The target was a NADAR domain-containing protein from Gammaproteobacteria, possibly a single domain of it. Its site centred on a loop bearing exposed aromatic side chains, flanked by helices. The binder was a 63-residue, three-helix minibinder. All structures and binding effects were predicted from modelled interfaces, not measured.

Target: MFTANLAMEKAFQFSRFDLSNPLSTCSAHPILLDDENWLTCEHYVQAKTLRSAQHAQKVASLPTGEKAYAYGKAWYRANIADYKTTAPIMMKRALYTKVQMYEEVREALFATEDRLIVETSQYDYFWGIGRDQRGLNHIGKAWMDIRDKLQAAS

Starting binder: QSEAGFDEEDPAVQAYLRRFIRRARRQGLAAAVRLLRKIQEDKDEPDPEKQIRFLEAAFRRAQ

Backbone model:
Amino acid sequence: MFTANLAMEKAFQFSRFDLSNPLSTCSAHPILLDDENWLTCEHYVQAKTLRSAQHAQKVASLPTGEKAYAYGKAWYRANIADYKTTAPIMMKRALYTKVQMYEEVREALFATEDRLIVETSQYDYFWGIGRDQRGLNHIGKAWMDIRDKLQAAS
Amino acid sequence: QSEAGFDEEDPAVQAYLRRFIRRARRQGLAAAVRLLRKIQEDKDEPDPEKQIRFLEAAFRRAQ
């Protein structure tokens, strides 16, 4: 508990919904991936992880990453069967594409240096850290993996 | 962030409600609720009891 609080003070913390942060999955940085244009990384991940092709097509058409997130989060729209395995892979693909397409994203990522990167969602224990710091932080983990890969290649 | 509540008249909500009632009639309300809780866990739903209460009430009205 005490050690966890100190680690968070030194972490790079961000919200996936902070549109001004280039590391946000909802920021307006369109990506080209799987031969399609996606308005945000959030659109890609939601479309690739909804079970229904009709829901996937609908979510891809929404005007913002926040709306795409809300659409895919709805309890009455089922995820693909292997969501816990596939979703982090899809997120990393989207974020890697984003950082390769936009210098400001690359610069923001490298400015985190060697810090722990934490997505601060209070209620999303899969993608963020949750309110009690027990979340899996898959968005933060994806960014740290990408940062390490890009640093090694340079 | 989930939608602020949900639209009861949304066709997707209504489709889920019909399946929930059918399962509850066949296998019992507790079994239908257990399936809903699994979906809510997969979605990291912040207020799962609100949805459970809605669906339980709809099931009771349909009896």

At the start, binder F6, Y16, L36, I39, Q51 and L55 surrounded target W75, while binder A12, V13 and Y16 lay against target Y76.

The first design carried S2E+V13F+I39A+Q40F. Binder V13 had touched target Y76 and I39 target W75, while S2 and Q40 had no steady partner. Predicted binding came out far stronger than for the start. F13 reached both target rings, F40 packed against W75, A39 only grazed it, and E2 stayed free. Added aromatic packing probably helped, though no substitution was isolated. This became the working design.

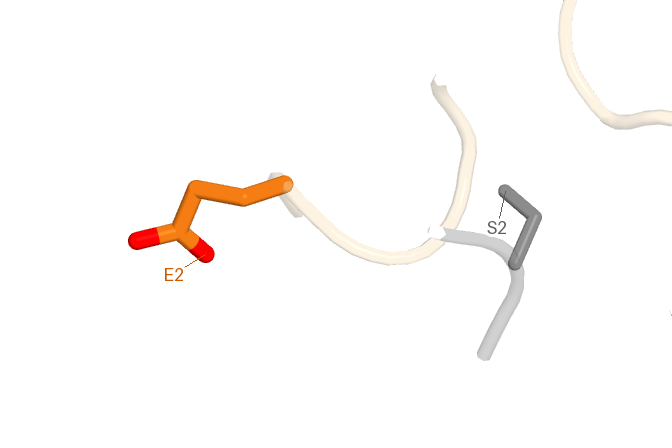
S2E, with the old binder overlaid on the new pose and no target residue near enough to draw; close-ups show old side chains gray, new ones orange and target residues blue. These views use one predicted model apiece and draw its polar contacts as dashes; the text follows the consensus of the predictions, so the two can differ.

Next came F6L+Y16V+K43R. Binder F6 had rested on target Y76 and Y16 on both rings, while K43 hydrogen-bonded to target N79 and the backbone of G72 and R77. The working design was predicted to remain much the better binder. The variant had no reliable placement, perhaps through lost aromatic surface, a disturbed lysine site, or both.

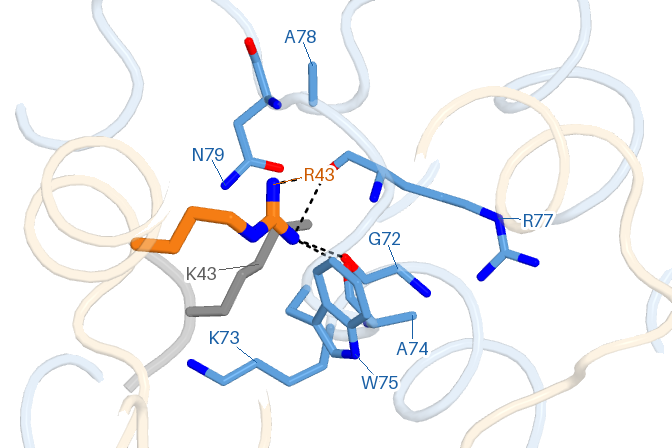
K43R beside target G72, K73, A74, W75, R77, A78 and N79.

D10F replaced a binder aspartate that hydrogen-bonded to target Y76 and formed a salt bridge with R77. It likely lost on binding by a wide margin. No dependable pose emerged; a bulky ring that cannot accept hydrogen bonds presumably suited this polar spot poorly.

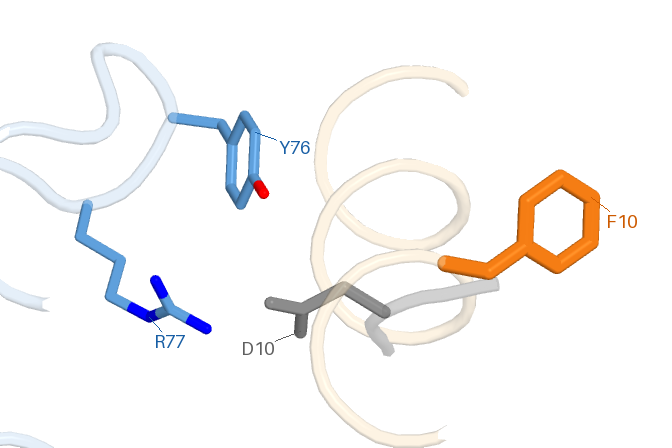
D10F with target Y76 and R77.

A39L enlarged a binder residue that just brushed target W75. The variant appeared to underperform the working design badly and could not be docked with confidence. Isoleucine had fitted here at the start, so leucine's shape, or crowding by the newer phenylalanines, may have been responsible.

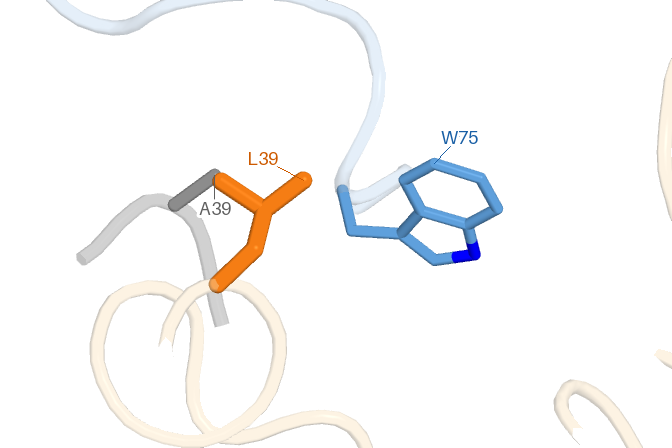
A39L next to target W75.

E3F altered a position in the binder's N-terminal loop that had no lasting target contact. The modelled complex appeared more stable than the working design's. F3 only skimmed target Y69, A70 and K73, but binder E2 gained a hydrogen bond to the backbone of target Y123, suggesting a better-seated loop. E3F was kept.

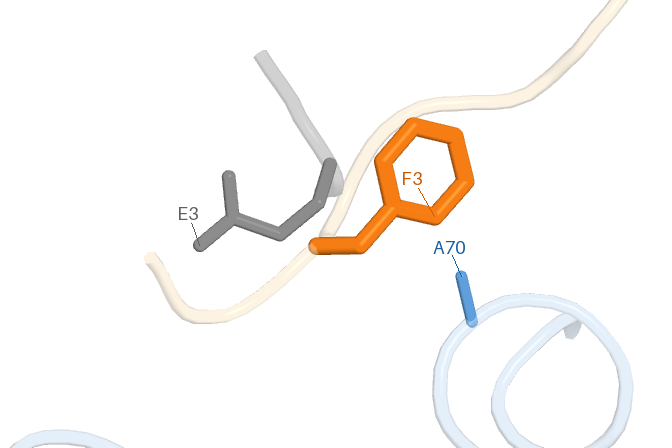
E3F near target A70.

K43R was then tried alone, replacing the lysine that lay along target K73, A74 and W75 and bonded to the surrounding loop. Predicted binding came out far weaker, with no credible pose. Arginine retained the charge, so its broad, flat tip probably could not fit where lysine's compact amine did.

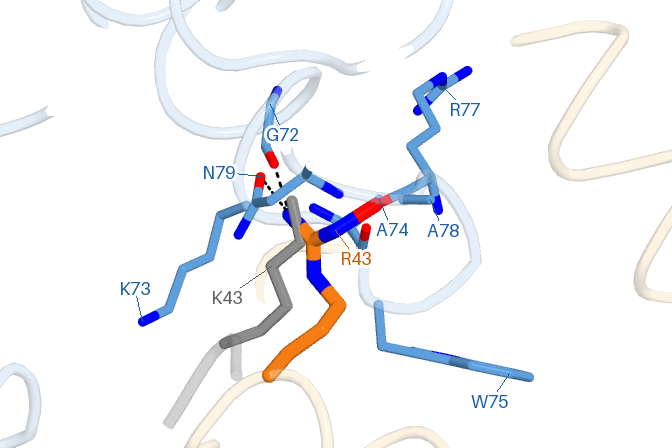
K43R amid target G72, K73, A74, W75, R77, A78 and N79.

F40Y added a hydroxyl to a binder ring packed against target W75. The working design was expected to bind much better. The variant found no settled position, possibly because the hydroxyl was forced into a tight space without a partner.

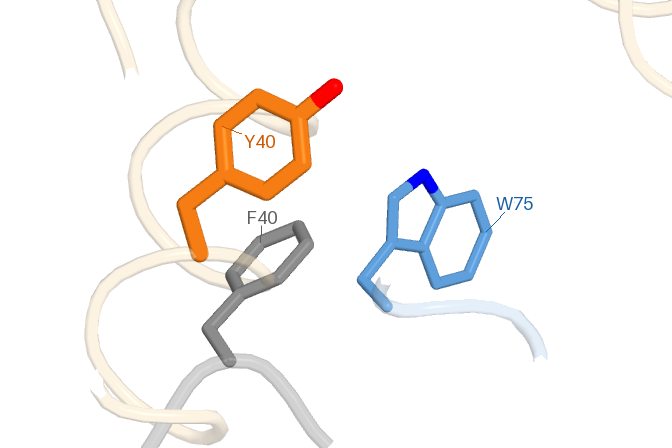
F40Y against target W75.

The next design combined E2S+F3P+E45D+R61K. Binder E2 had bonded to target S121 and the backbone of Q122 and Y123, F3 had skimmed the target around A70, E45 had grazed W75, and R61 had been free. The set likely lost heavily on binding. S2 merely brushed target Y69 and P3 lost touch, while D45 and K61 changed little. Release of the N-terminal loop was a plausible cause.

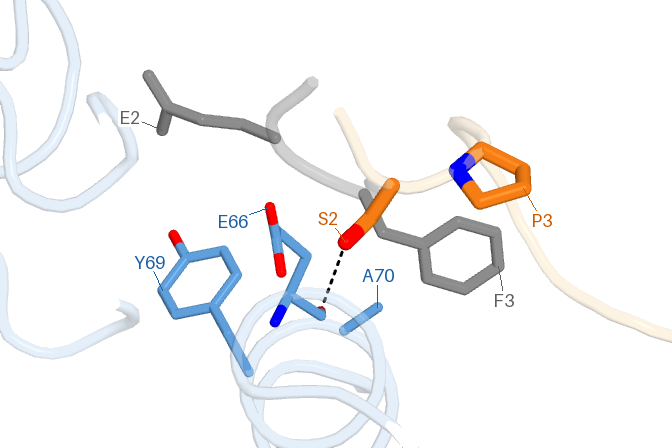
E2S and F3P with target E66, Y69 and A70, the old binder overlaid on the new pose.

K43F put an aromatic ring in place of the lysine bonded to target G72, R77 and N79. The variant appeared to bind far less well than the working design and lacked a trustworthy pose. A ring cannot donate those hydrogen bonds, so hydrophobic contact alone seemed insufficient here.

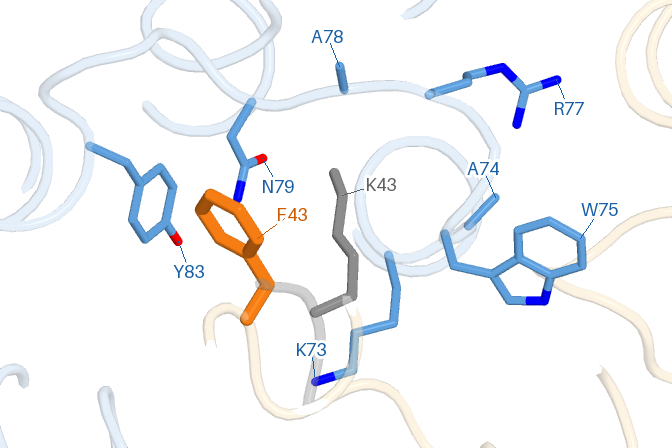
K43F, laid onto the earlier design's pose, with target K73, A74, W75, R77, A78, N79 and Y83.

A12D changed a first-helix alanine that sat against target Y76. The predicted complex appeared more stable than the working design's. D12 kept that packing, hydrogen-bonded to target H55 and formed a salt bridge with R77, while binder F6 moved from Y76 to W75. A short acid evidently complemented this histidine and arginine, and A12D was carried forward.

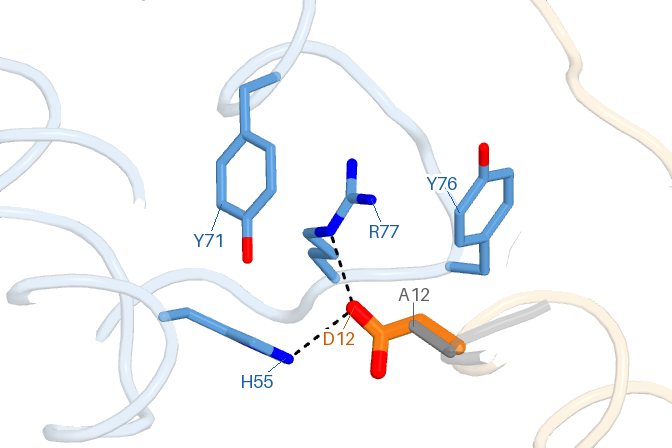
A12D with target H55, Y71, Y76 and R77.

Q1M changed the binder's first residue, which lightly touched target F17 and Y69. Computed binding came out about equal to the working design's. M1 only grazed target E66, probably too little contact to matter, and it was not kept.

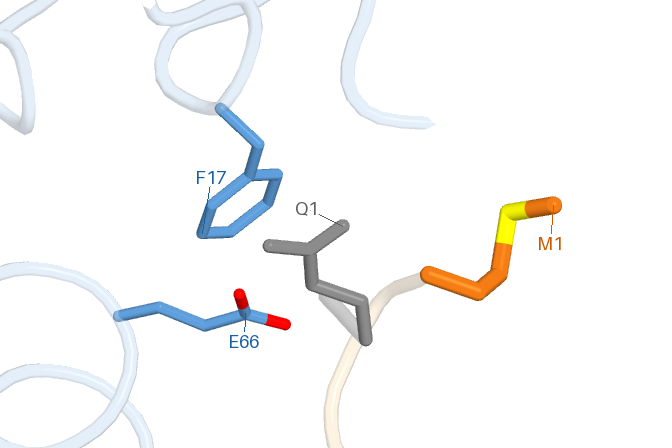
Q1M near target F17 and E66.

E2K+F6W+K43I+E45D followed. Binder E2 had held target S121 to Y123, F6 and E45 had touched W75, and K43 had bonded into the loop around it. The working design was predicted to stay far ahead. The pose shifted: I43 packed only on W75, W6 grazed both target rings, and D45 lost contact. K2 took over the bonds to target G72, R77 and N79, suggesting that this site attracts an amine, even in a poorer arrangement.

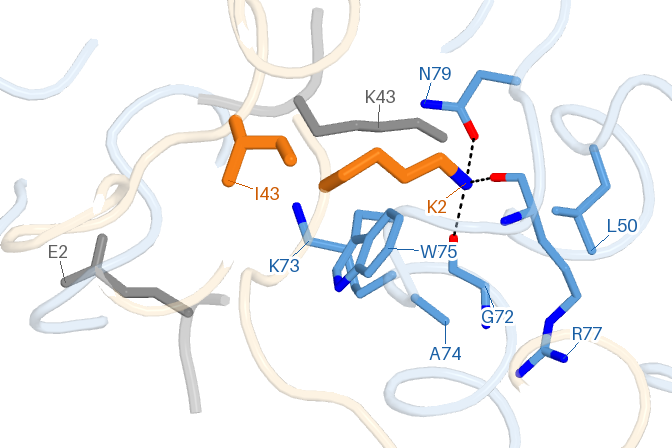
E2K and K43I with target L50, G72, K73, A74, W75, R77 and N79, the old binder overlaid on the new pose.

D10S shortened the binder residue that engaged target Y76 and R77. It likely tied on binding. S10 still packed on Y76 and hydrogen-bonded to R77. A small polar group seemed enough, at least with binder D12 also pairing with that arginine. The working design retained D10.

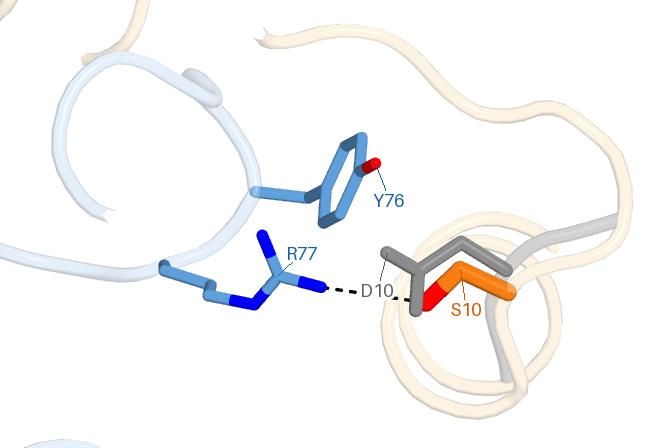
D10S with target Y76 and R77.

D42E lengthened a second-helix residue whose backbone bonded to target N79. The variant appeared to match the working design in predicted binding. E42 packed on N79 and bonded to its backbone, while binder E2 let go of target Q122. These small differences may have cancelled, and D42 stayed.

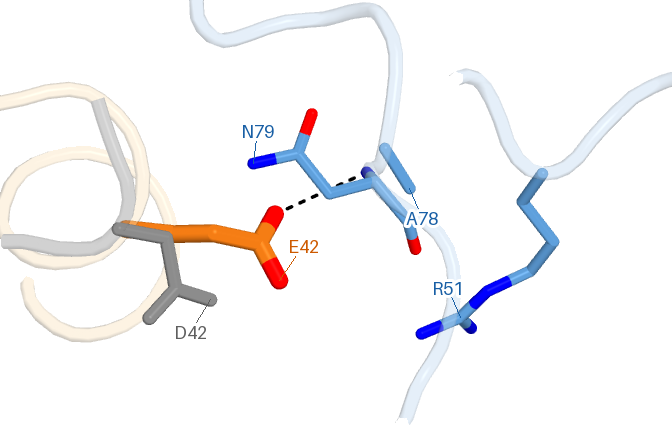
D42E with target R51, A78 and N79.

Another design carried E2R+D10Q+F13I+Q51R. Binder E2 had gripped target S121 to Y123, D10 had paired with R77, F13 had spanned both rings, and Q51 had brushed W75. The modelled complex appeared far less stable. R2 came free, Q10 barely reached its partners, and I13 kept only Y76. Binder R51 packed on target W75, but L36 and K43 no longer did, so the losses probably added up.

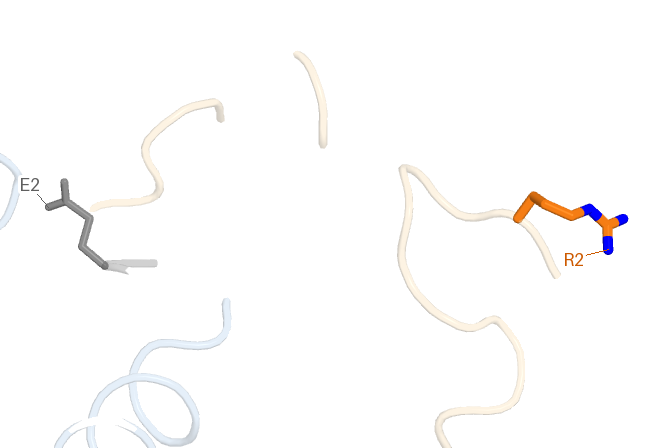
E2R, with the old binder overlaid on the new pose and no target residue within drawing range.

E2K+F6Y+Y16W+L55A altered the same binder glutamate and three residues lying against target W75, with Y16 also touching Y76. Predicted binding came out weaker than for the working design. W16 still covered both rings, but K2 and A55 made no steady contact and Y6 only brushed Y76. Thinner packing and the detached N-terminus could each have contributed.

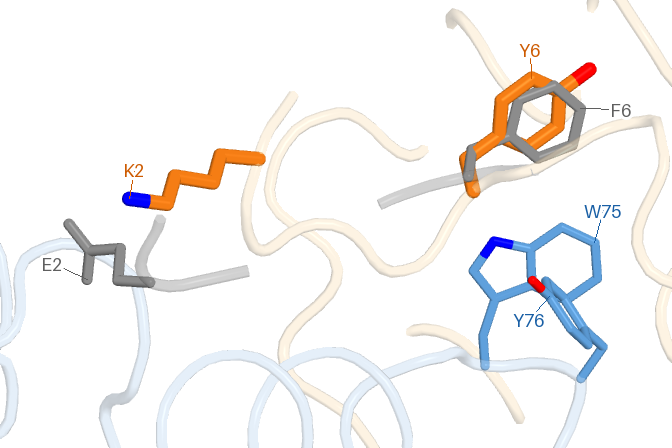
E2K and F6Y with target W75 and Y76, the old binder overlaid on the new pose.

G5D+Y16F+A24L came next. Binder G5 had grazed target A70 and Y76, Y16 had packed on both rings, and A24 had no steady contact. The variant was expected to outperform the working design. In a shifted pose, D5's backbone bonded to target W75, F16 packed on W75 alone, and L24 remained off the interface. Binder A39 closed onto W75 and D42 reached target R51, though binder K38 also neared that like charge. The reseating may have explained the gain, and all three substitutions were adopted together.

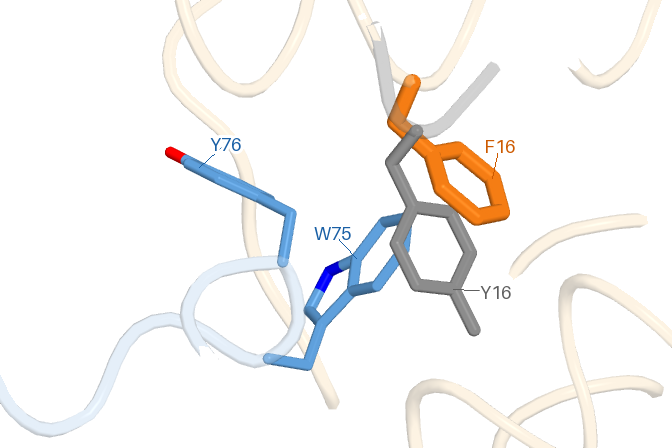
Y16F with target W75 and Y76.

In D10E+F13D+D42E, the replaced binder residues had all been engaged: D10 with target Y76 and R77, F13 with both rings, and D42 in a salt bridge with R51. The set likely lost on binding by a large margin. The pose moved, leaving E10 on target Q54 and E42 on N79 without its salt bridge. D13 bonded to target H55 and R77 but left W75, and polar contacts probably could not replace that aromatic packing.

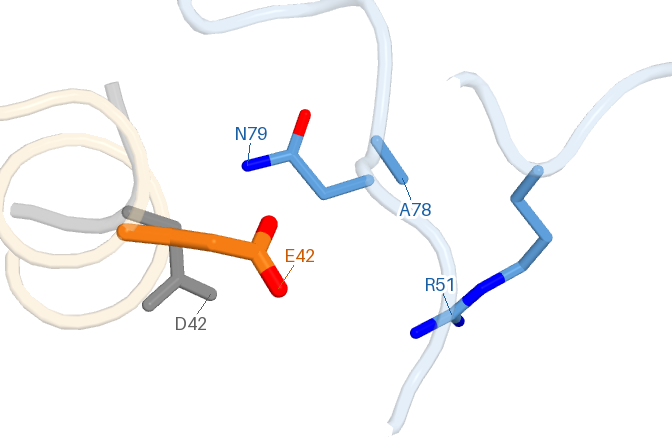
D42E with target R51, A78 and N79, the old binder overlaid on the new pose.

The best design overall carried S2E+E3F+G5D+A12D+V13F+Y16F+A24L+I39A+Q40F. Its interface was modelled with confidence, and it was predicted to bind far more strongly than the start.

Final binder: QEFADFDEEDPDFQAFLRRFIRRLRRQGLAAAVRLLRKAFEDKDEPDPEKQIRFLEAAFRRAQ

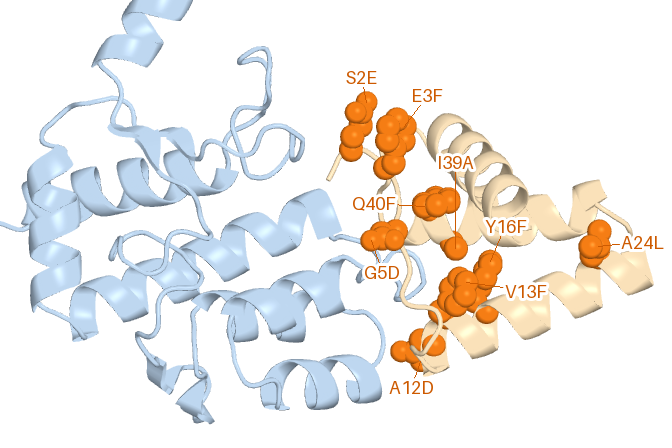
The final complex, with the target pale blue, the binder pale orange and side chains that differ from the start as orange spheres.

The predictions favored a close hydrophobic enclosure of target W75, built from binder F13, F16, L36, A39, F40 and L55, with F13 also covering Y76. The fit seemed tight, as leucine at 39 and tyrosine at 40 each fared very poorly. Binder position 43 called for lysine, bonding to the target loop's backbone and N79; arginine and phenylalanine failed there alone, and isoleucine in combination.

Around this core, the predictions favored aspartate at binder position 12 facing target H55 and R77, and a small polar residue at 10, not a bulky ring. Phenylalanine at 3 helped, apparently indirectly. Glutamate at 2, near target Y123, and aspartate at 42, facing target R51, looked worth keeping on weaker evidence. Designs that removed the aromatic ring at 13 or put a positive charge at 2 were all predicted to bind worse, though always alongside other substitutions.